User: I have a nanobody, a single-domain antibody, posed against TusC, a subunit of a bacterial sulfurtransferase complex, here from an unclassified Gilvimarinus. Residues are numbered sequentially along each chain as shown.
Target sequence: MSRILCVSRHAPYQTSHANDALDAVLAAGAFDQDIGLLLIDEGVWQLVTQQDAPYVGKKDLSKKLCALALYGIENIFVHEPSLQGRLLTRDSLCLDNVQLLTNKETRQLFDQYEQILSF
Starting binder sequence: QVQLQESGGGLVQPGGSLRLSCAASGFTLKGRVAGWFRQAPGKEREFVAASRSNIGLTNYADSVKGRFTISTDNAKNTVYLQMNSLNSGDTAVYYCAADKYMNPISEEPSGYDYWGQGTQVTVSS

This is the structural model for those sequences.
């Protein structure tokens, strides 16, 4: 079973990259592949809950991300410095079970996966 | 109802080995930092090792690097500490600790929310 890490670094409303990363993660999970998702840079905004999001695509993506555990995808990583630089904390996120990583831990994460897909 | 239960401590000769176990109940270790601290008589509790088992990330105190190995069995919800080449400086009560959240690894006791009762390791001289 190949270990794949999907790196998602874009905000949910600027491009299709956030949706493409999510589609890749869900597809890999459907085929019993060992998959992880890393949210970094502007990608951390994908996990921010907003009650009255102004864009339909962002609201839809947030719901899919919050449901990832229901689809059996448990390795969700968030680059902690990316949150801190945006004045966000764990409490800002719609998911409780995300693994916050330092810069050092993020570098070590890349060594744990056989394939890295960047979005 | 959260509990960490250590076992495997005891008396051992210098150069010997012991394997400590810490069984977790009431929460799941997967994705969480879990580790070991120790406290010798008259000393402060000090960091030994910690890991995030589901992704193989580990940290060790300099004094135990190369001699101790932390590992986890997620199916048994148990973290282990294999201690080799033990010396008198390793004599202490060993405590299992776990972070309630999935925060980064910490070498400070304040980074951990759940604690076991401790198990005594004594290296005879």
């Amino acid at each position: 079973m190949s270990r794949i890490l999907c790196v998602s670094r874009h905000a949910p409303y600027q491009t299709s990259h956030a949706n493409d990363a999510l589609d890749a993660v869900l597809a890999a999970g459907a085929f019993d592949q060992d998959i992880g998702l890393l949210l970094i840079d502007e990608g951390v905004w994908q996990l921010v809950t907003q009650q009255d999001a102004p864009y339909v695509g962002k609201k839809d993506l947030s719901k899919k991300l919050c449901a990832l555990a229901l689809y059996g995808i448990e390795n969700i990583f968030v680059h902690e410095p990316s949150l801190q630089g945006r004045l966000l904390t764990r409490d800002s996120l719609c998911l409780d079970n995300v693994q916050l990583l330092t810069n050092k831990e993020t570098r070590q994460l890349f060594d744990q996966y056989e394939q890295i897909l960047s979005f | 109802q959260v509990q960490l239960q250590e076992s495997g401590g005891g008396l051992v000769q210098p150069g010997g080995s012991l394997r400590l176990s810490c069984a977790a109940s009431g929460f799941t270790l997967k994705g969480r930092v879990a580790g070991w601290f120790r406290q010798a008589p008259g000393k402060e509790r000090e960091f030994v090792a910690a890991s995030r088992s589901n992704i193989g990330l580990t940290n060790y105190a300099d004094s135990v690097k190369g001699r101790f190995t932390i590992s986890t069995d997620n199916a048994k919800n148990t973290v282990y500490l294999q201690m080799n080449s033990l010396n008198s400086g390793d004599t202490a009560v060993y405590y299992c600790a776990a972070d309630k959240y999935m925060n980064p690894i910490s070498e400070e006791p304040s980074g951990y929310d759940y604690w076991g009762q401790g198990t005594q390791v004594t290296v005879s001289s």
How does the starting design sit?

Model: It lays all three of its loops on a surface made of helix and strand. In CDR1, the binder's K30 forms a salt bridge with the target's E74. In CDR2, R52 reaches the target's L100 backbone and pairs with the acid E105, N54 hydrogen-bonds to N75 and Q99, I55 packs against F77, and L57 lies along E105 and Q108. In CDR3, Y101, M102 and N103 gather around the target's R90, with M102 also covering N97, V98 and Q99. P104 nestles against E80, L100, L101 and T102, and the backbone of I105 hydrogen-bonds to the target's E105. All of this, structures and binding outcomes alike, is computed; nothing has been measured.

User: Take the first round: G to Y at position 56 and P to K at position 104. Does the pair weaken or strengthen the predicted grip?

Model: It weakens it, by a large margin in the predictions, so the starting design remains the incumbent. G56 in CDR2 has only marginal contact with the target's Q112, while P104 in CDR3 packs on E80 and the L100–L101 stretch. With both swaps, the model can't settle on a placement for either new side chain. A likely factor is that lysine puts a charge where a compact nonpolar ring had met leucines, though Y56 could share the blame.

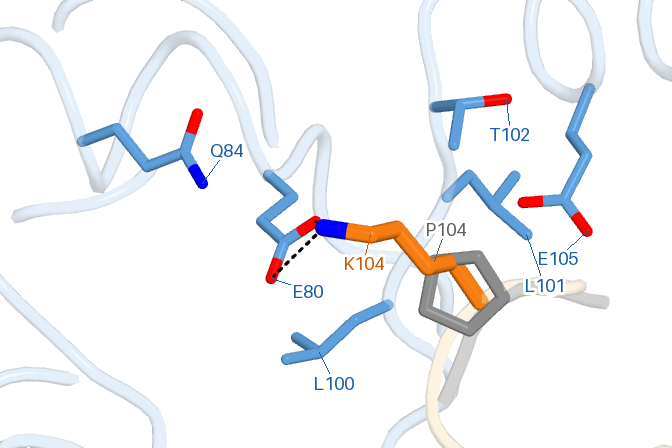
P to K at position 104, old side chain gray and new one orange, beside the target's E80, L100, L101 and T102 in blue. Here and below, any dashes link polar atoms that lie close in one sampled model; the discussion ignores those that don't recur across predictions.

User: Next, I to W at position 55 with P to H at position 104. Which direction does the predicted affinity move?

Model: Downward, and steeply; the incumbent stays. I55 sits in CDR2 against the target's F77, and P104 holds its leucine contacts in CDR3. Neither replacement gets a reliable modelled position. Tryptophan is nonpolar enough for F77 but much bulkier than isoleucine, so crowding is a fair guess. The round can't separate that from the loss of the proline.

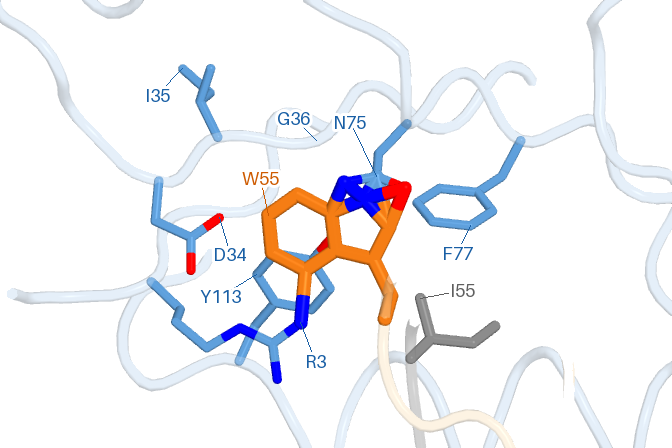
I to W at position 55, near the target's F77, N75 and Y113.

User: What is the verdict on N to R at position 103 together with P to K at position 104?

Model: Unfavourable; predicted binding falls far, and the incumbent is kept. N103 in CDR3 hydrogen-bonds to the target's R90, next door to P104 and its packing. The model finds no dependable pose for R103 or K104. Arginine at 103 would bring a positive charge towards the positive R90, so repulsion probably contributes, alongside whatever K104 costs.

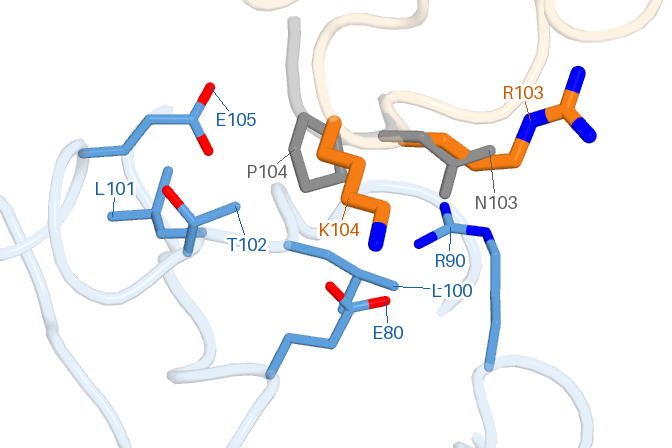
N to R at position 103 and P to K at position 104, with the target's E80, R90, L100 and L101.

User: Now a triple: L to S at position 57, Y to L at position 101 and M to G at position 102. Would it likely compromise the hold?

Model: Unlikely; the hold is predicted to tighten, and this triple becomes the incumbent. In CDR2, S57 still touches the target's E105 and Q108 and adds a hydrogen bond to E105, which suits a polar side chain facing an acid. In CDR3, L101 keeps packing on R90 and gains a backbone hydrogen bond to it. G102 gives up M102's side-chain cover over N97, V98 and Q99 but keeps its backbone bonds to R90 and L100. K30's salt bridge with E74 drops out of the model, so the gain comes despite that loss. Which swap deserves the credit is unresolved.

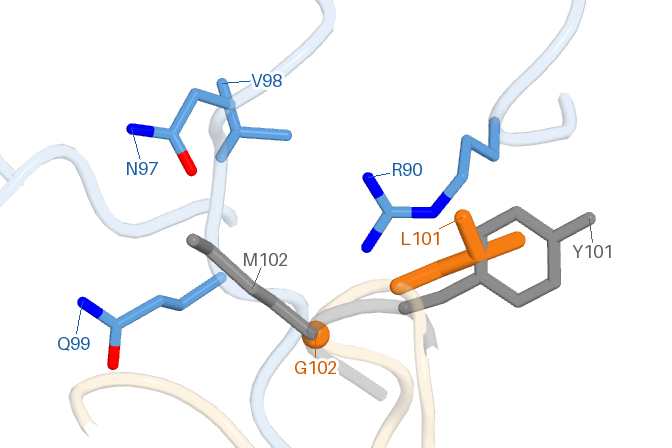
Y to L at position 101 and M to G at position 102, facing the target's R90, N97, V98 and Q99.

User: On that new incumbent, try S to I at position 57, P to S at position 104 and I to M at position 105. Weaker or stronger?

Model: Neither; the predicted grip is about the same, so the incumbent isn't replaced. I57 trades the hydrogen bond to the target's E105 for packing on E105, Q108 and L109. S104 hydrogen-bonds to E80 and still lies against L100 and L101. M105 keeps the contacts of I105, including its backbone bond to E105. K30's salt bridge returns, while I55 slides off F77 towards Q112 and Y113. Gains and losses plausibly cancel.

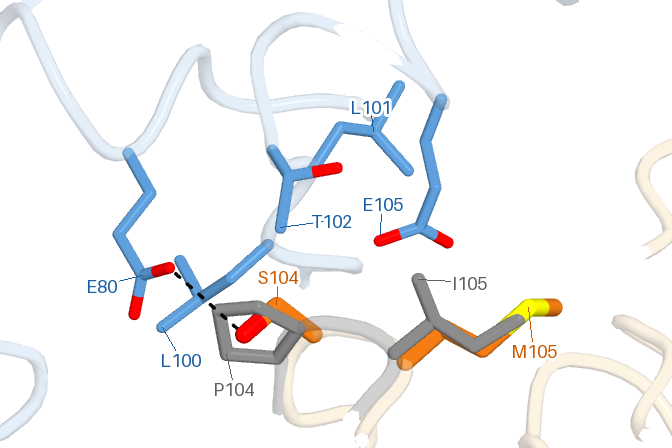
P to S at position 104 and I to M at position 105, around the target's E80, L100, L101 and E105.

User: Which way does the affinity go with G to K at position 31, A to V at position 34 and I to M at position 105?

Model: Nowhere much; it is predicted to stay put, and the incumbent carries on. G31 in CDR1 only grazes the target's Q99, whereas K31 packs on E74 and Q99 and hydrogen-bonds to E74's backbone. Position 34 has no steady contact before or after, and M105 again matches I105. The new lysine contacts bring no predicted benefit, perhaps because they sit at the edge of the interface.

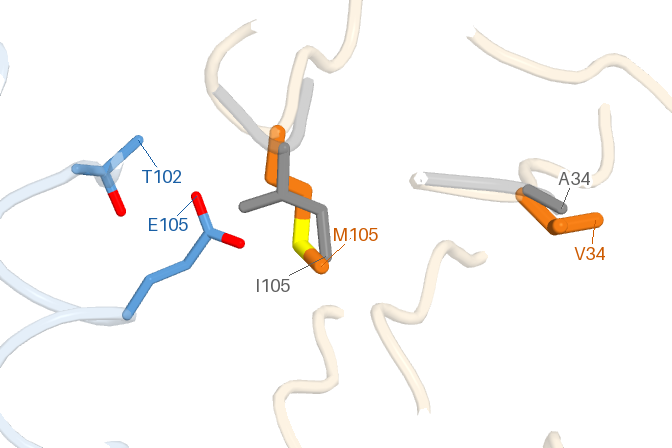
A to V at position 34 and I to M at position 105, with the target's T102 and E105.

User: What about N to T at position 54 with S to R at position 57?

Model: Unfavourable; predicted binding drops heavily and the incumbent holds. Both residues are in CDR2: N54 hydrogen-bonds to the target's N75 and Q99, S57 to E105. Neither T54 nor R57 is placed with confidence. An arginine might be expected to like E105, but the target's K104 is next to that acid, so bulk and like charge could both count against it. The contacts can't settle which swap does the damage.

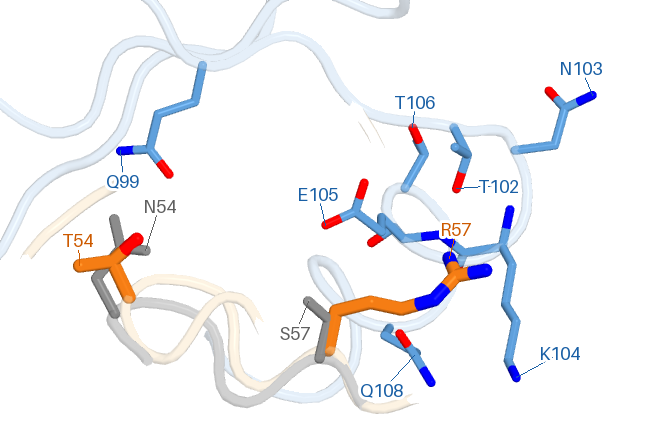
N to T at position 54 and S to R at position 57, laid onto the earlier design's pose, near the target's Q99, K104, E105 and Q108.

User: Would S to I at position 57 and P to S at position 104, this time with I105 left alone, likely compromise the hold?

Model: Yes, the hold is predicted to loosen, and the incumbent stays. I57 packs on the target's L101, E105, Q108 and L109 but loses the serine's hydrogen bond to E105. S104 bonds to E80 and touches L101, without the proline's packing on L100. Comparison is useful here: the same two swaps plus M105 came out level, so methionine at 105 seems to offset some of the cost in this setting. Its listed contacts match isoleucine's, so they don't show how.

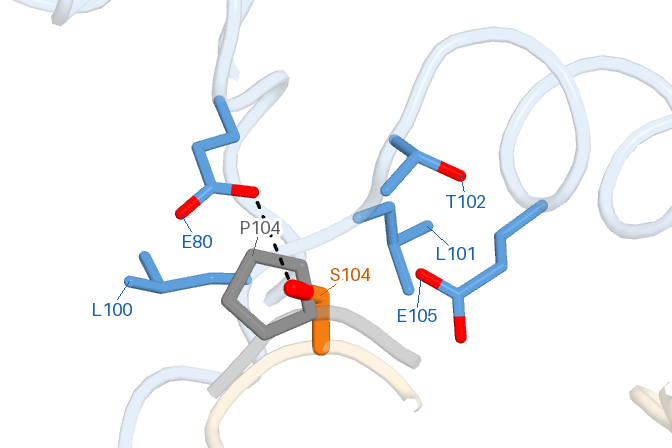
P to S at position 104, beside the target's E80, L100, L101 and T102.

User: R to T at position 52 and N to K at position 54: weaker or stronger?

Model: Much weaker, by prediction, and the incumbent is unchanged. R52 is a CDR2 anchor: its side chain forms a salt bridge with the target's E105, hydrogen-bonds to L100's backbone and packs on Q99 and L101. Threonine is too short and uncharged to replace that salt bridge, which probably matters. K54 replaces an asparagine bonded to N75 and Q99, and neither new residue has a trustworthy pose.

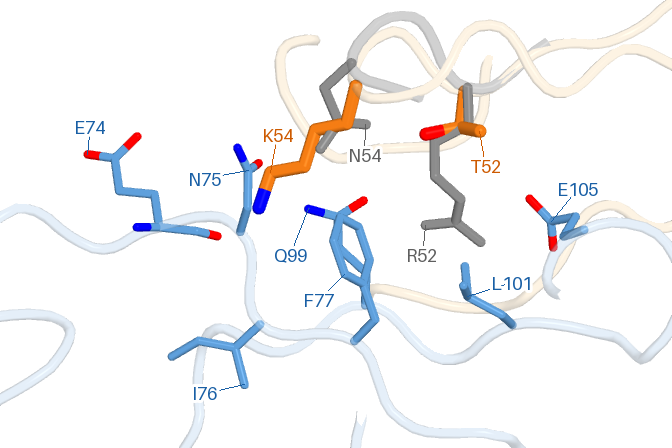
R to T at position 52 and N to K at position 54, laid onto the earlier design's pose, near the target's E74, N75, Q99 and E105.

User: And R to L at position 52 with I to T at position 105? Which direction?

Model: Downward again, and far, in the predictions; the incumbent remains. L52 could still offer nonpolar contact, but it has no charge for the target's E105, which is the likeliest loss. T105 replaces an isoleucine that packs on E105 and bonds to it through its backbone. The model places neither confidently, so the second swap may add to the harm.

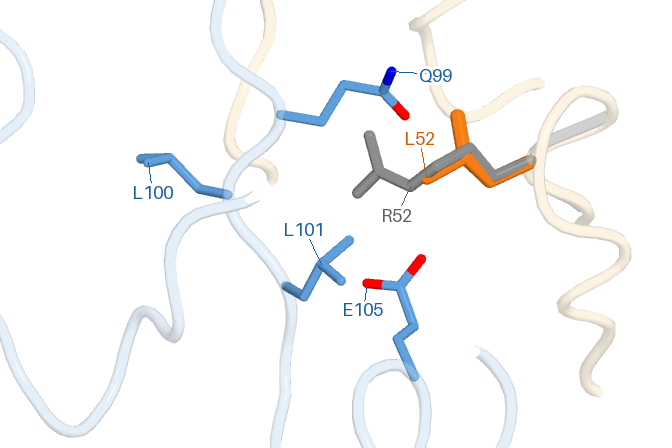
R to L at position 52, laid onto the earlier design's pose, with the target's Q99, L100, L101 and E105.

User: What verdict for N to G at position 54 and G to R at position 102?

Model: Favourable; predicted binding goes up, and this pair becomes the incumbent. G54 has no steady contact, so N54's hydrogen bonds to the target's N75 and Q99 are gone, evidently at a bearable price. R102 keeps the backbone bonds to R90 and L100, and its side chain now packs on V98 and Q99, cover that the glycine lacked. K30's salt bridge with E74 also reappears. The regained packing is a reasonable explanation, but the two swaps aren't tested apart.

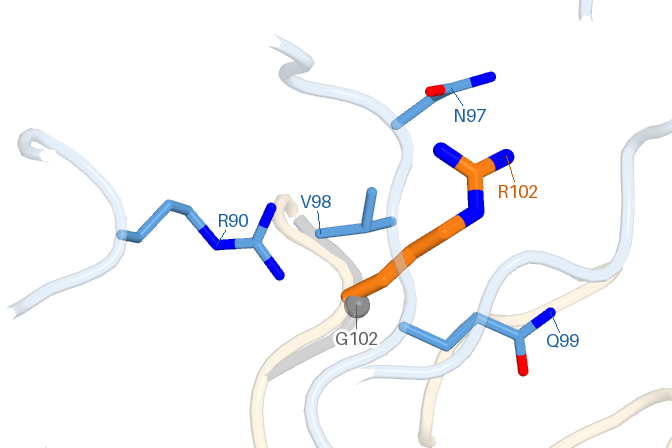
G to R at position 102, over the target's V98 and Q99, with R90 and N97 nearby.

User: From there, G to P at position 31, G to E at position 56 and N to I at position 59. Does this likely compromise the hold?

Model: Yes, severely by prediction; the incumbent stands. The contact list looks busy: P31 packs on the target's Q99, E56 packs on Q112 and bonds to it through its backbone. But I59 swaps N59's hydrogen bond to K104 for simple packing, and K30 loses its salt bridge with E74. Those polar losses may contribute, yet they hardly account for so large a fall.

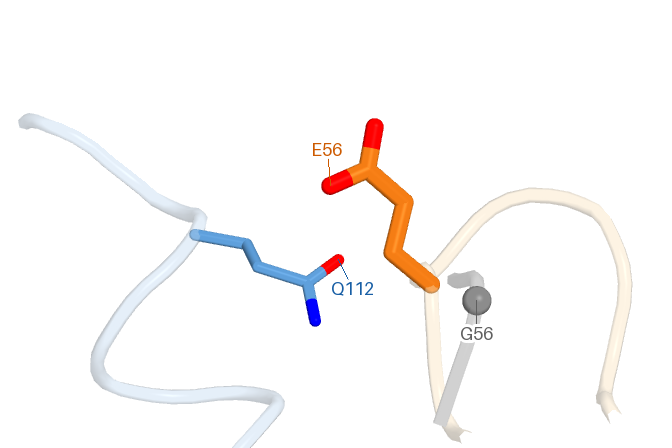
G to E at position 56, beside the target's Q112.

User: K to H at position 30, G to S at position 56 and R to S at position 102: weaker or stronger?

Model: Weaker, according to the predictions, so the incumbent is kept. H30 makes only faint contact around the target's E74, N75 and Q99, where K30 had a salt bridge. S56 gains a backbone bond to Q112. S102 retains its backbone bonds to R90 and L100 but covers Q99 alone, not V98. Losing both the charge pairing and some side-chain cover fits the decline, without showing which matters more.

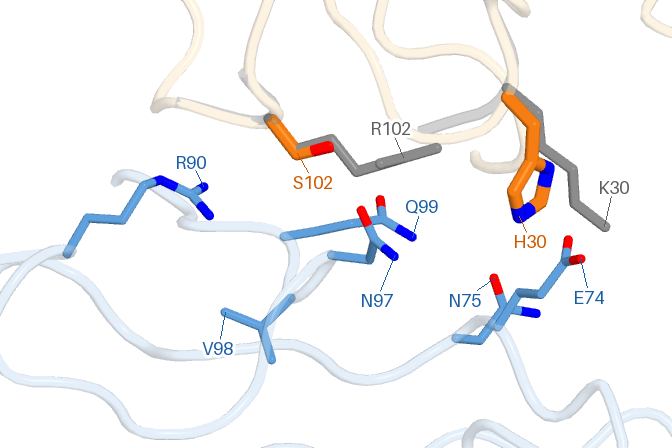
K to H at position 30 and R to S at position 102, with the target's E74, R90, V98 and Q99.

User: Which way does affinity move with L to K at position 101, R to K at position 102 and P to L at position 104?

Model: Sharply downward in the model; the incumbent stays. L101 packs on the target's R90, R102 covers V98 and Q99, and P104 rests on E80 and L100. None of the replacements finds a firm pose. K101 would set a positive charge against R90, a plausible source of trouble. L104 is as nonpolar as proline, so if it is also at fault, greasiness alone isn't what that spot needs.

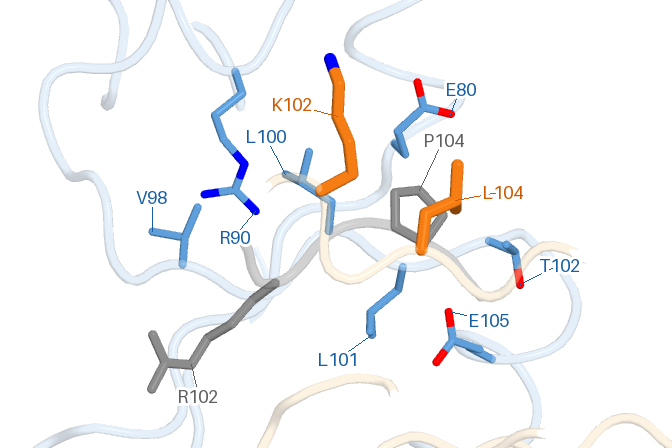
R to K at position 102 and P to L at position 104, laid onto the earlier design's pose, near the target's E80, R90, V98 and L100.

User: What verdict for G to R at position 31 with P to S at position 104?

Model: Unfavourable, and by a wide margin in the predictions; the incumbent holds. On paper R31 does well: a salt bridge with the target's E74, a hydrogen bond to N75 and packing on Q99. S104 bonds to E80 and to L100's backbone but loses the proline's packing. That loss may hurt, though the contacts don't explain a drop this large.

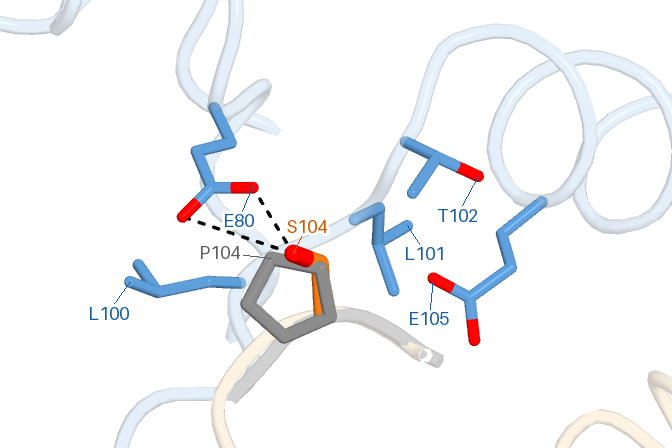
P to S at position 104, against the target's E80, L100 and L101.

User: I to S at position 55, P to E at position 104 and I to M at position 105. Is the hold compromised?

Model: Very likely; the predicted loss is large and the incumbent is retained. I55 packs on the target's F77 and L109 and bonds to Q112 through its backbone. Serine is too small and polar to fill that nonpolar role. E104 would bring a negative charge near the target's E80, also unpromising. No new side chain is confidently placed, and the shares of blame stay unknown.

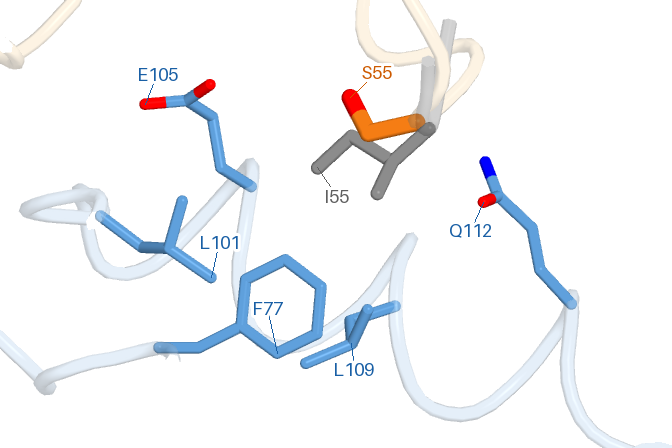
I to S at position 55, laid onto the earlier design's pose, with the target's F77, L109 and Q112.

User: R to W at position 52, S to H at position 57 and N to P at position 103: weaker or stronger?

Model: Far weaker, as modelled, and the incumbent stays. W52 is large but can't supply arginine's charge to the target's E105. H57 replaces the small serine bonded to that same acid, and P103 lacks the side-chain amide of N103, which bonds to R90. All three poses are uncertain; the lost charge at 52 is the most plausible common thread with the other swaps there.

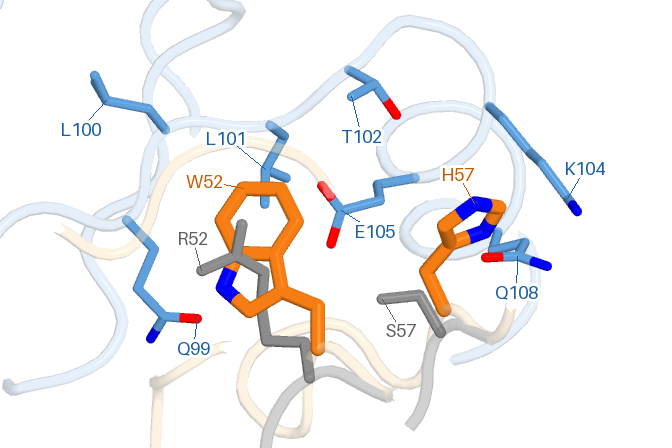
R to W at position 52 and S to H at position 57, laid onto the earlier design's pose, near the target's L100, K104, E105 and Q108.

User: G to K at position 31, S to L at position 57 and R to G at position 102. Which direction?

Model: Downward, by prediction, leaving the incumbent in place. K31 gains a salt bridge with the target's E74, and L57 spreads over L101, E105, Q108 and L109, but it loses serine's hydrogen bond to E105. G102 gives up the packing on V98 and Q99. The binder's K65 also ends up close to the target's K104, a like-charge pairing. The lost cover at 102 is one likely contributor among several.

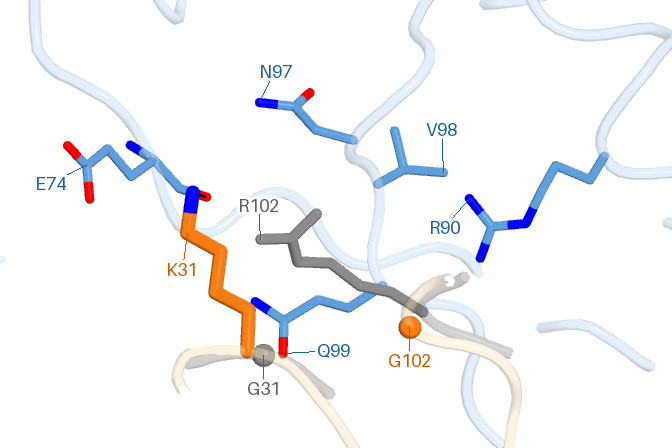
G to K at position 31 and R to G at position 102, with the target's E74, R90, V98 and Q99.

User: Which design stands at the end, and how does it differ from the start?

Model: The one carrying N54G, L57S, Y101L and M102R relative to the start. It is predicted to bind far better than the starting design, with moderate confidence in its modelled interface.
Final binder sequence: QVQLQESGGGLVQPGGSLRLSCAASGFTLKGRVAGWFRQAPGKEREFVAASRSGIGSTNYADSVKGRFTISTDNAKNTVYLQMNSLNSGDTAVYYCAADKLRNPISEEPSGYDYWGQGTQVTVSS

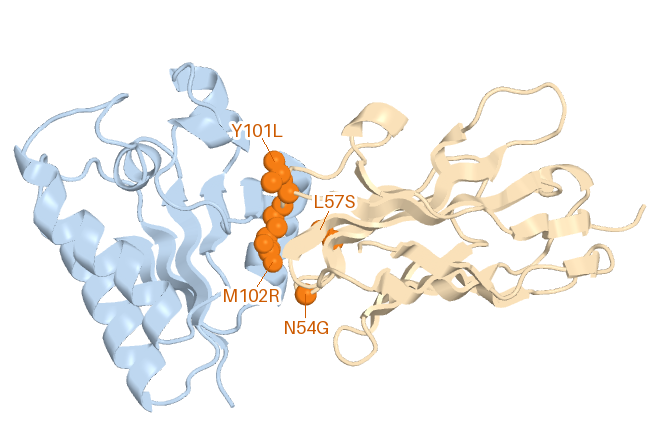
The whole final complex, target pale blue and binder pale orange, with the side chains that differ from the start as orange spheres.

User: So what does this target want from a binder?

Model: The predictions favor a long, positive side chain at position 52, where arginine meets the target's E105 and L100; threonine, leucine and tryptophan all accompany large losses. They favor isoleucine at 55 against F77 and L109, and a small polar serine at 57 beside E105, since bulkier replacements there never improve on it. Position 54 can apparently be glycine.

In CDR3, they favor leucine at 101 on R90, arginine at 102 over V98 and Q99, asparagine at 103 bonded to R90, and proline at 104 against E80 and L100. No replacement at 104 beats the proline, whether charged, polar or nonpolar. Position 105 tolerates methionine in some settings.

What to avoid is extra positive charge facing R90, and trading nonpolar packing for charge near the leucines. New contacts alone are also a poor guide: lysine or arginine at 31 reaches E74 yet never yields a better design. Most swaps were tested in company, so these are leanings for single positions, not proofs.